# Reading substitutions in a nanobody against a DUF2007 protein

The starting design is a nanobody (VHH) with no reliably predicted position on its target, a DUF2007 domain-containing protein from Sphingosinicellaceae.

Target: MALVELETLYDVALAEIMRSALEADGIPAMLFESNFGSLIGGGFPGIRLMVLEDDVAAARRALDLPAIQASN

Starting design: QVQLQESGGGLVQAGGSLRLSCAASGRTSSINTMGWFRQAPGTEREFVAAITWKSGSTYYADSVKGRFTISIDKAKNTVYLQMNSLKPEDTAVYYCAAAVNDPYGDPSLYWGQGTQVTVSS

This is the structural model for those sequences.
Amino acid sequence: MALVELETLYDVALAEIMRSALEADGIPAMLFESNFGSLIGGGFPGIRLMVLEDDVAAARRALDLPAIQASN
Amino acid sequence: QVQLQESGGGLVQAGGSLRLSCAASGRTSSINTMGWFRQAPGTEREFVAAITWKSGSTYYADSVKGRFTISIDKAKNTVYLQMNSLKPEDTAVYYCAAAVNDPYGDPSLYWGQGTQVTVSS
């Protein structure tokens, strides 16, 4: 069982709502920091939206994201 | 592109109820998920509840589970937050949010202007 990144998001509230949408559809999701708090001026390096490897396709469909090869 | 208008906030005594509404307009066909956040003075904005547009599945912050209910009326492009058993710590500005996914673009989030909810003890 491995966690993989769906997206790196640069808005905490967006990350929270996307994680909650996945949980609401029965897909466990986690938010990992990526150099959180290191940016000057109120920005931050990003929040990684993580799901189980086996859930990637379902998660991308649930969030209406592009196919895995082109998503950010 | 998406405009959100909240209503229904106000002053209520502890133990009381309020129902918030958030009407979406503009390019609403791109909305994936709608939700509510809240922010009290001197705190970070925190997640309250979300509902997925297509399936209607819901998710709640632990602090509001069992007291708040999120729902949608797709015909009106409106999300509701029924808040029961209100506590003084629920006092905050409540913000409606809509997560929009364009198949060819990055995800984005739109916010309403907020509606004040004040719960007196």

Structures and outcomes alike are computed, not measured: each verdict reflects how a predictive model judges the interface. Residues are numbered sequentially along each chain, not by an antibody scheme. Every mutant is built on, and compared with, the best design so far, called the current lead.

## Ser57Ala

Problem: What happens when CDR2 loses a hydroxyl through Ser57Ala?

Solution: Predicted affinity falls. Neither version docks convincingly, so no particular contact can be blamed. The starting design remains the current lead.

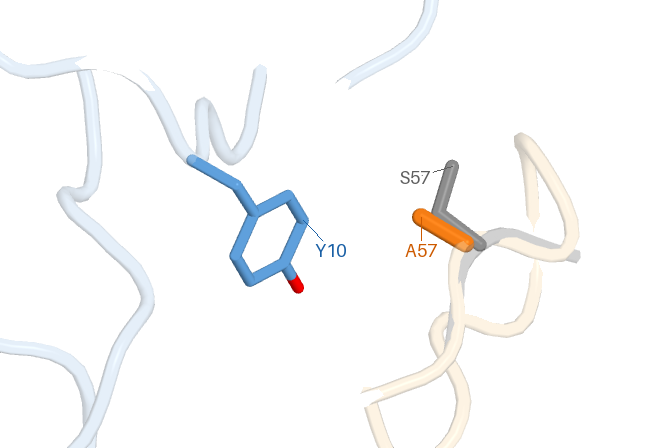
Ser57Ala near target Tyr10, with the old binder overlaid on the new pose; in close-ups, old side chains are gray, new ones orange and target residues blue. In every panel, a dashed line is a polar contact in that particular model; only those that persist from model to model count as bonds in the text.

## Ala97Asp

Problem: How does Ala97Asp, a negative charge at the base of CDR3, fare?

Solution: It is inferior by the score and is dropped. Placement stays uncertain. This position usually faces into the nanobody fold, where a charge may be costly.

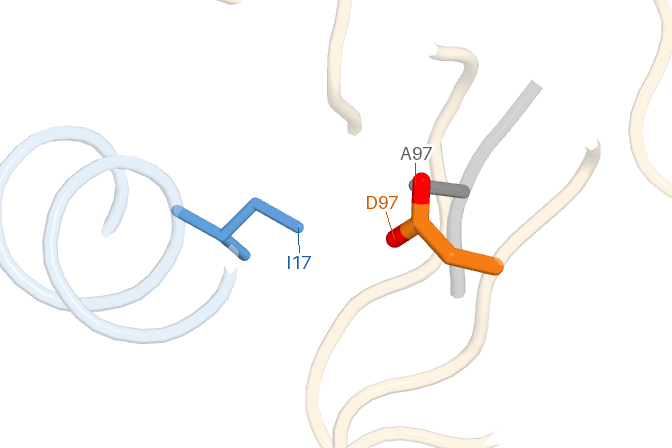
Ala97Asp with target Ile17.

## Met34Thr

Problem: What does the shorter, more polar side chain of Met34Thr do in CDR1?

Solution: It is predicted to impair binding, so methionine stays. There is still no dependable pose to explain why, although shrinking a typically buried residue could loosen support for the loop.

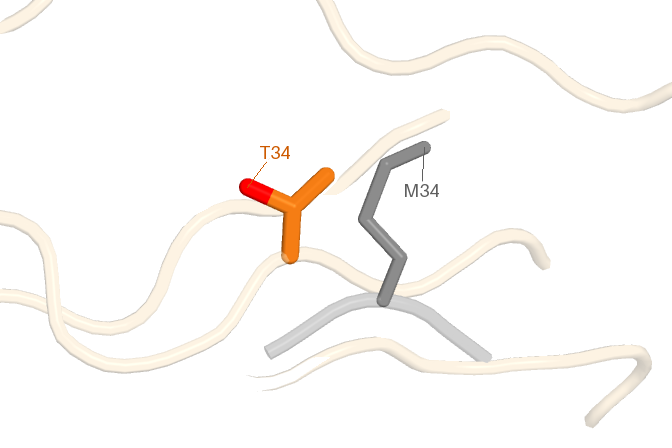
Met34Thr, with no target residue near enough to show.

## Ser55Leu

Problem: What follows from making CDR2 more hydrophobic with Ser55Leu?

Solution: Predicted binding is reduced, and serine is kept. With both versions unsettled on the target, the cause is unclear.

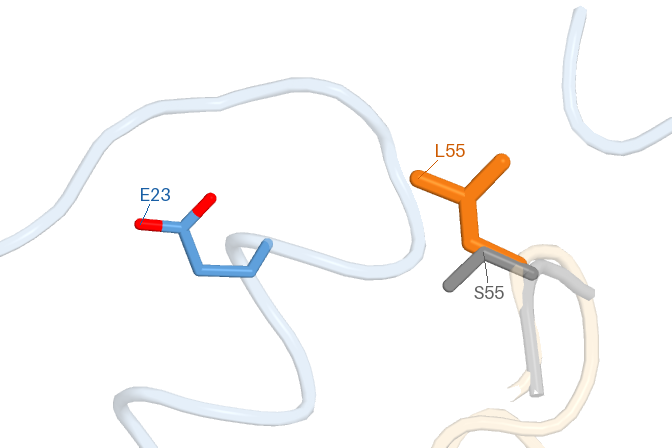
Ser55Leu near target Glu23, with the old binder overlaid on the new pose.

## Asp106Leu

Problem: What comes of Asp106Leu, which swaps an acid for a hydrocarbon in CDR3?

Solution: Predicted affinity rises, and this mutant becomes the current lead. A credible pose emerges, with Leu106 against the target's strand residues Glu7 and Leu9. Leucine plausibly suits both neighbours, offering nonpolar surface to Leu9 and no like charge to Glu7.

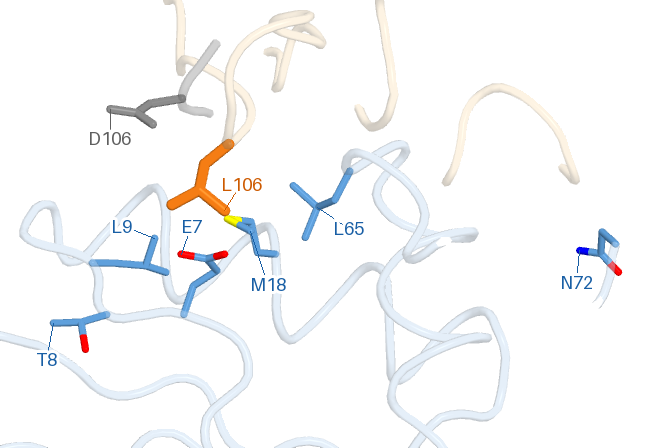
Asp106Leu with target Glu7, Thr8, Leu9, Met18, Leu65 and Asn72.

## Asn101Ile

Problem: How does the design respond when Asn101Ile replaces a CDR3 amide with a branched hydrocarbon?

Solution: Predicted affinity rises sharply, making this the current lead. Asn101 both touches and hydrogen-bonds to Asp64 in a target loop; isoleucine keeps only the packing. However, binder Lys54 now forms a salt bridge with Asp64, while binder Asn32 hydrogen-bonds to it and rests against target Leu63. Leu106 leaves Glu7 and Leu9. The benefit may come from this wider rearrangement, which gives the acid new partners.

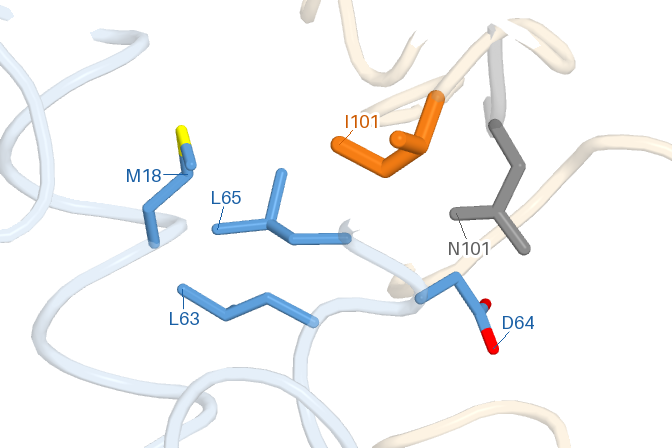
Asn101Ile with target Met18, Leu63, Asp64 and Leu65.

## Thr52Phe

Problem: What does an aromatic ring do in CDR2, as in Thr52Phe?

Solution: Predicted binding is greatly reduced, and threonine stays. Thr52 sits against Ala21 on a target helix, whereas the mutant has no reliable pose. So close an approach probably leaves no room for a ring.

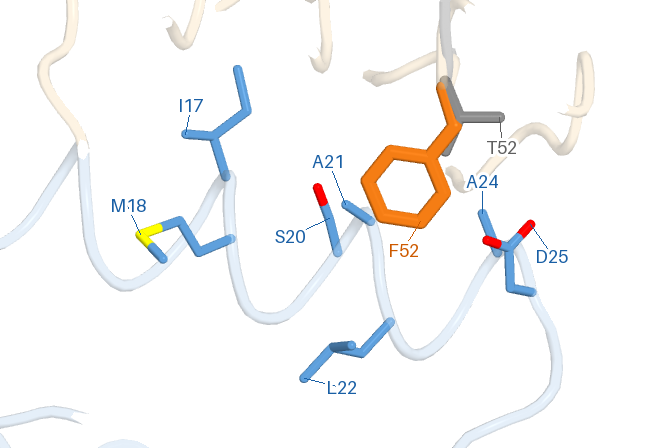
Thr52Phe overlaid on the earlier pose, with target Ile17, Met18, Ser20, Ala21, Leu22, Ala24 and Asp25.

## Tyr59Arg

Problem: What is the effect of a positive charge in CDR2 from Tyr59Arg?

Solution: The mutant is inferior by the score and is set aside. Tyr59 hydrogen-bonds to target Arg19 and lies across Ser20, Glu23 and Ala24. Arginine loses the bond and the Ala24 contact, and brings like charge near Arg19. These changes apparently outweigh a new contact between binder Pro107 and target Leu9.

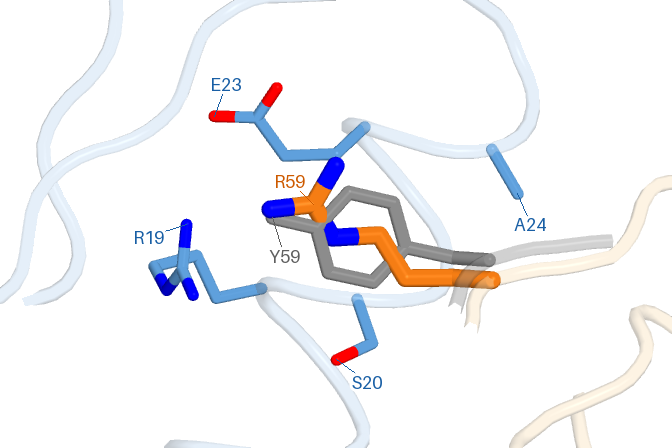
Tyr59Arg with target Arg19, Ser20, Glu23 and Ala24.

## Ala99Ile

Problem: What happens when Ala99Ile enlarges a small CDR3 side chain?

Solution: Predicted affinity falls steeply, so the current lead stands. Ala99 only grazes target Leu14 and Ile17, yet with isoleucine the docking becomes uncertain. The neighbours are nonpolar, so shape is the likelier trouble: isoleucine branches right beside the backbone.

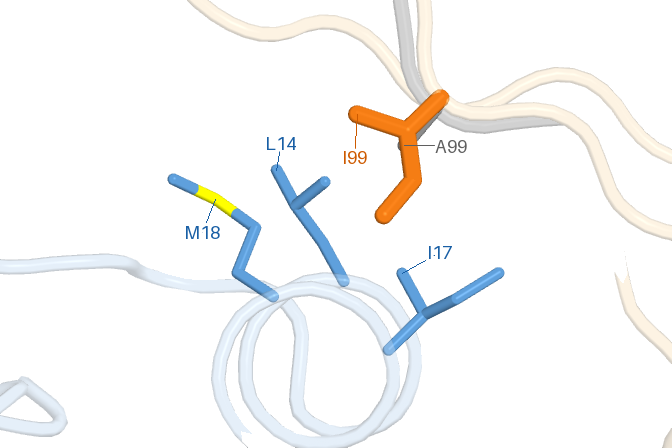
Ala99Ile overlaid on the earlier pose, with target Leu14, Ile17 and Met18.

## Pro103Asp

Problem: How does Pro103Asp, adding flexibility and charge to CDR3, compare?

Solution: Predicted binding is essentially unchanged, and proline is retained. Neither residue touches the target consistently, which may explain the tolerance.

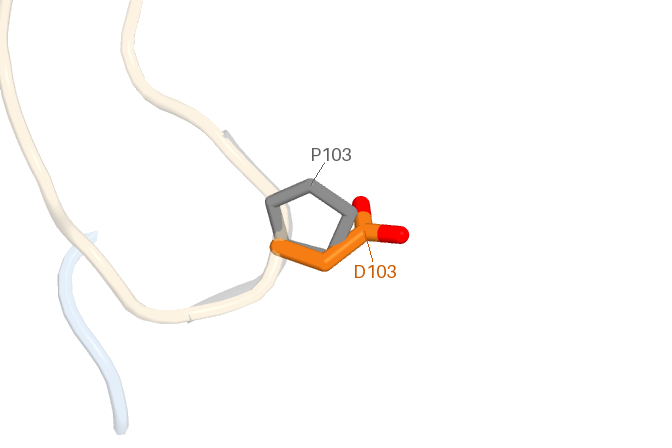
Pro103Asp, with no target residue near enough to show.

## Gly105Asn

Problem: What does adding a side chain to CDR3 through Gly105Asn bring?

Solution: Predicted affinity holds about level, and glycine stays. Gly105 brushes target Glu7, Leu65 and Pro66, while asparagine finds no lasting partner. Binder Ile101 gains contact with target Leu63, without evident net benefit.

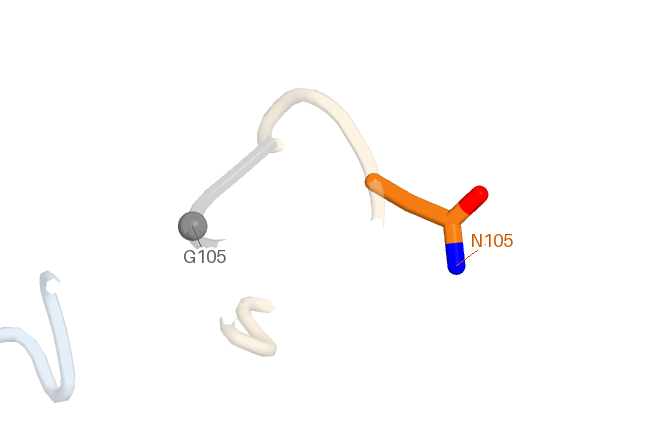
Gly105Asn, with the old binder overlaid on the new pose and no target residue near enough to show.

## Tyr59Gln

Problem: How does a neutral amide serve in CDR2, as in Tyr59Gln?

Solution: It is predicted to impair binding and is not adopted. Glutamine touches only target Ser20, giving up Glu23, Ala24 and the hydrogen bond to Arg19. Repulsion therefore cannot explain both results here; tyrosine's broad ring and hydroxyl seem to matter in themselves.

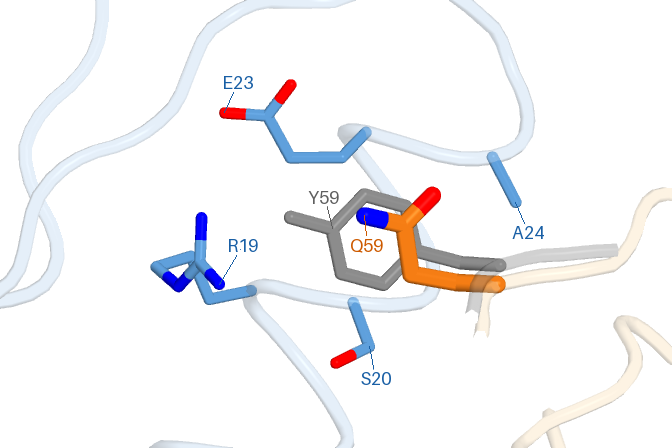
Tyr59Gln with target Arg19, Ser20, Glu23 and Ala24.

## Ala99Leu

Problem: What results from Ala99Leu, which puts isoleucine's isomer in CDR3?

Solution: The mutant is superior by the score and becomes the current lead. Where alanine merely skims target Leu14 and Ile17, leucine packs against Ile17 and Met18. Branching one carbon farther out probably lets it reach this hydrophobic patch without the crowding suspected for isoleucine.

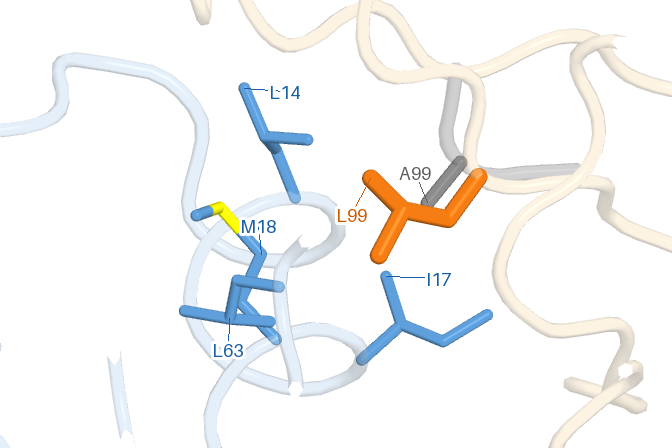
Ala99Leu with target Leu14, Ile17, Met18 and Leu63.

## Ser55Asn

Problem: What does exchanging a CDR2 hydroxyl for an amide do in Ser55Asn?

Solution: Predicted binding barely moves, so serine remains. Both side chains hydrogen-bond to target Asp25, as befits two donors facing an acid.

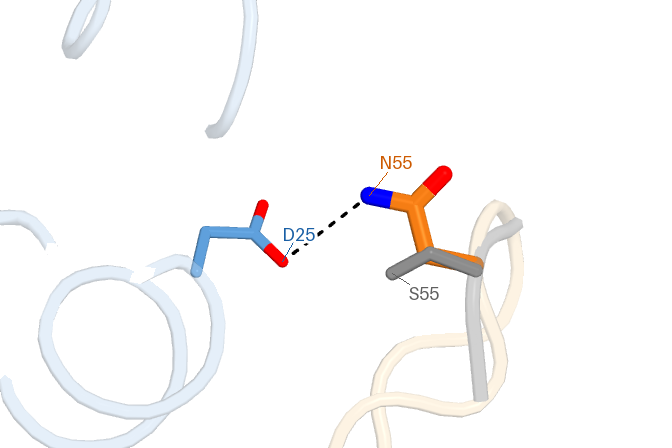
Ser55Asn with target Asp25.

## Ile101Asn

Problem: With Leu99 in place, how does Ile101Asn, restoring the original CDR3 residue, fare?

Solution: Predicted affinity falls, and isoleucine is kept. Asparagine still touches target Asp64 and adds a hydrogen bond to its backbone, while binder Pro107 shifts from target Leu14 to Leu65. Again the version with the direct bond does worse, suggesting that how the loop sits matters more.

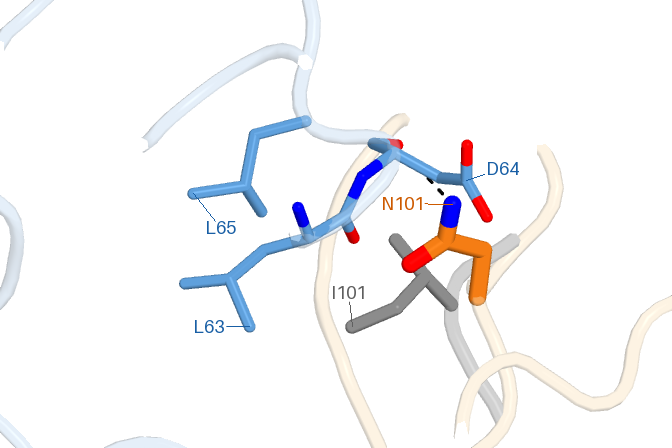
Ile101Asn with target Leu63, Asp64 and Leu65.

## Ser55Gly

Problem: What happens when Ser55Gly removes a CDR2 side chain altogether?

Solution: Predicted binding is about the same, and the current lead stands. Glycine loses the hydrogen bond to target Asp25 and makes no persistent contact, so that bond appears dispensable.

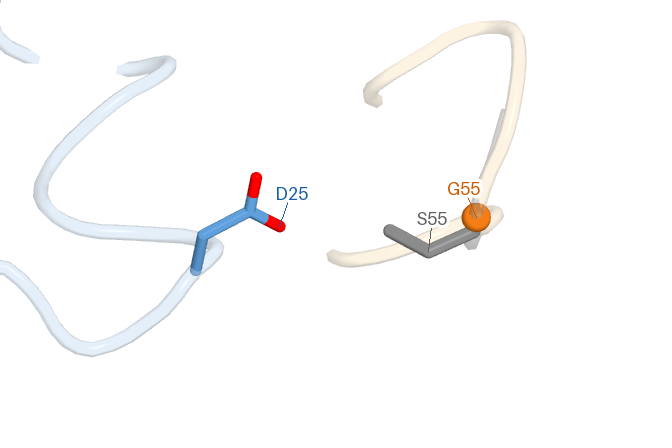
Ser55Gly with target Asp25.

## The resulting design

The best design overall carries Ala99Leu/Asn101Ile/Asp106Leu. It is far superior to the start by the score, and its interface is predicted with confidence.

Final design: QVQLQESGGGLVQAGGSLRLSCAASGRTSSINTMGWFRQAPGTEREFVAAITWKSGSTYYADSVKGRFTISIDKAKNTVYLQMNSLKPEDTAVYYCAALVIDPYGLPSLYWGQGTQVTVSS

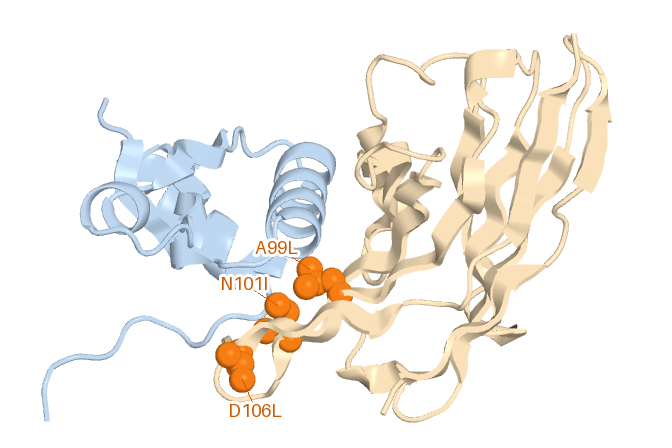
The whole final complex, with the target pale blue, the binder pale orange and side chains that differ from the start as orange spheres.

## What this target wants

The predictions favor nonpolar cover for the target's helical patch of Ala13, Leu14, Ile17 and Met18. Binder Leu99, Pro107 and Leu109 supply it, joined by Thr33 and framework Phe37 and Trp111. Of these, only position 99 is tested, and it prefers leucine to alanine.

Farther along the helix, the predictions favor compact Thr52 against target Ala21, and Tyr59 spanning Ser20, Glu23 and Ala24 while bonding to Arg19. Binder Ser57 hydrogen-bonds to target Asp25; position 55 does too, but accepts serine, asparagine or glycine.

At target Asp64, the favored arrangement has binder Ile101 packing while Asn32 and Lys54 provide the polar partners. Leucine beats aspartate at binder position 106, although its early contacts do not persist, and positions 103 and 105 tolerate the substitutions tried.

Above all, the predictions argue against a bulky ring at 52 and isoleucine at 99. They also disfavor arginine or glutamine at 59 and asparagine at 101, and, on evidence from uncertain poses, Met34Thr, Ser55Leu, Ser57Ala and Ala97Asp.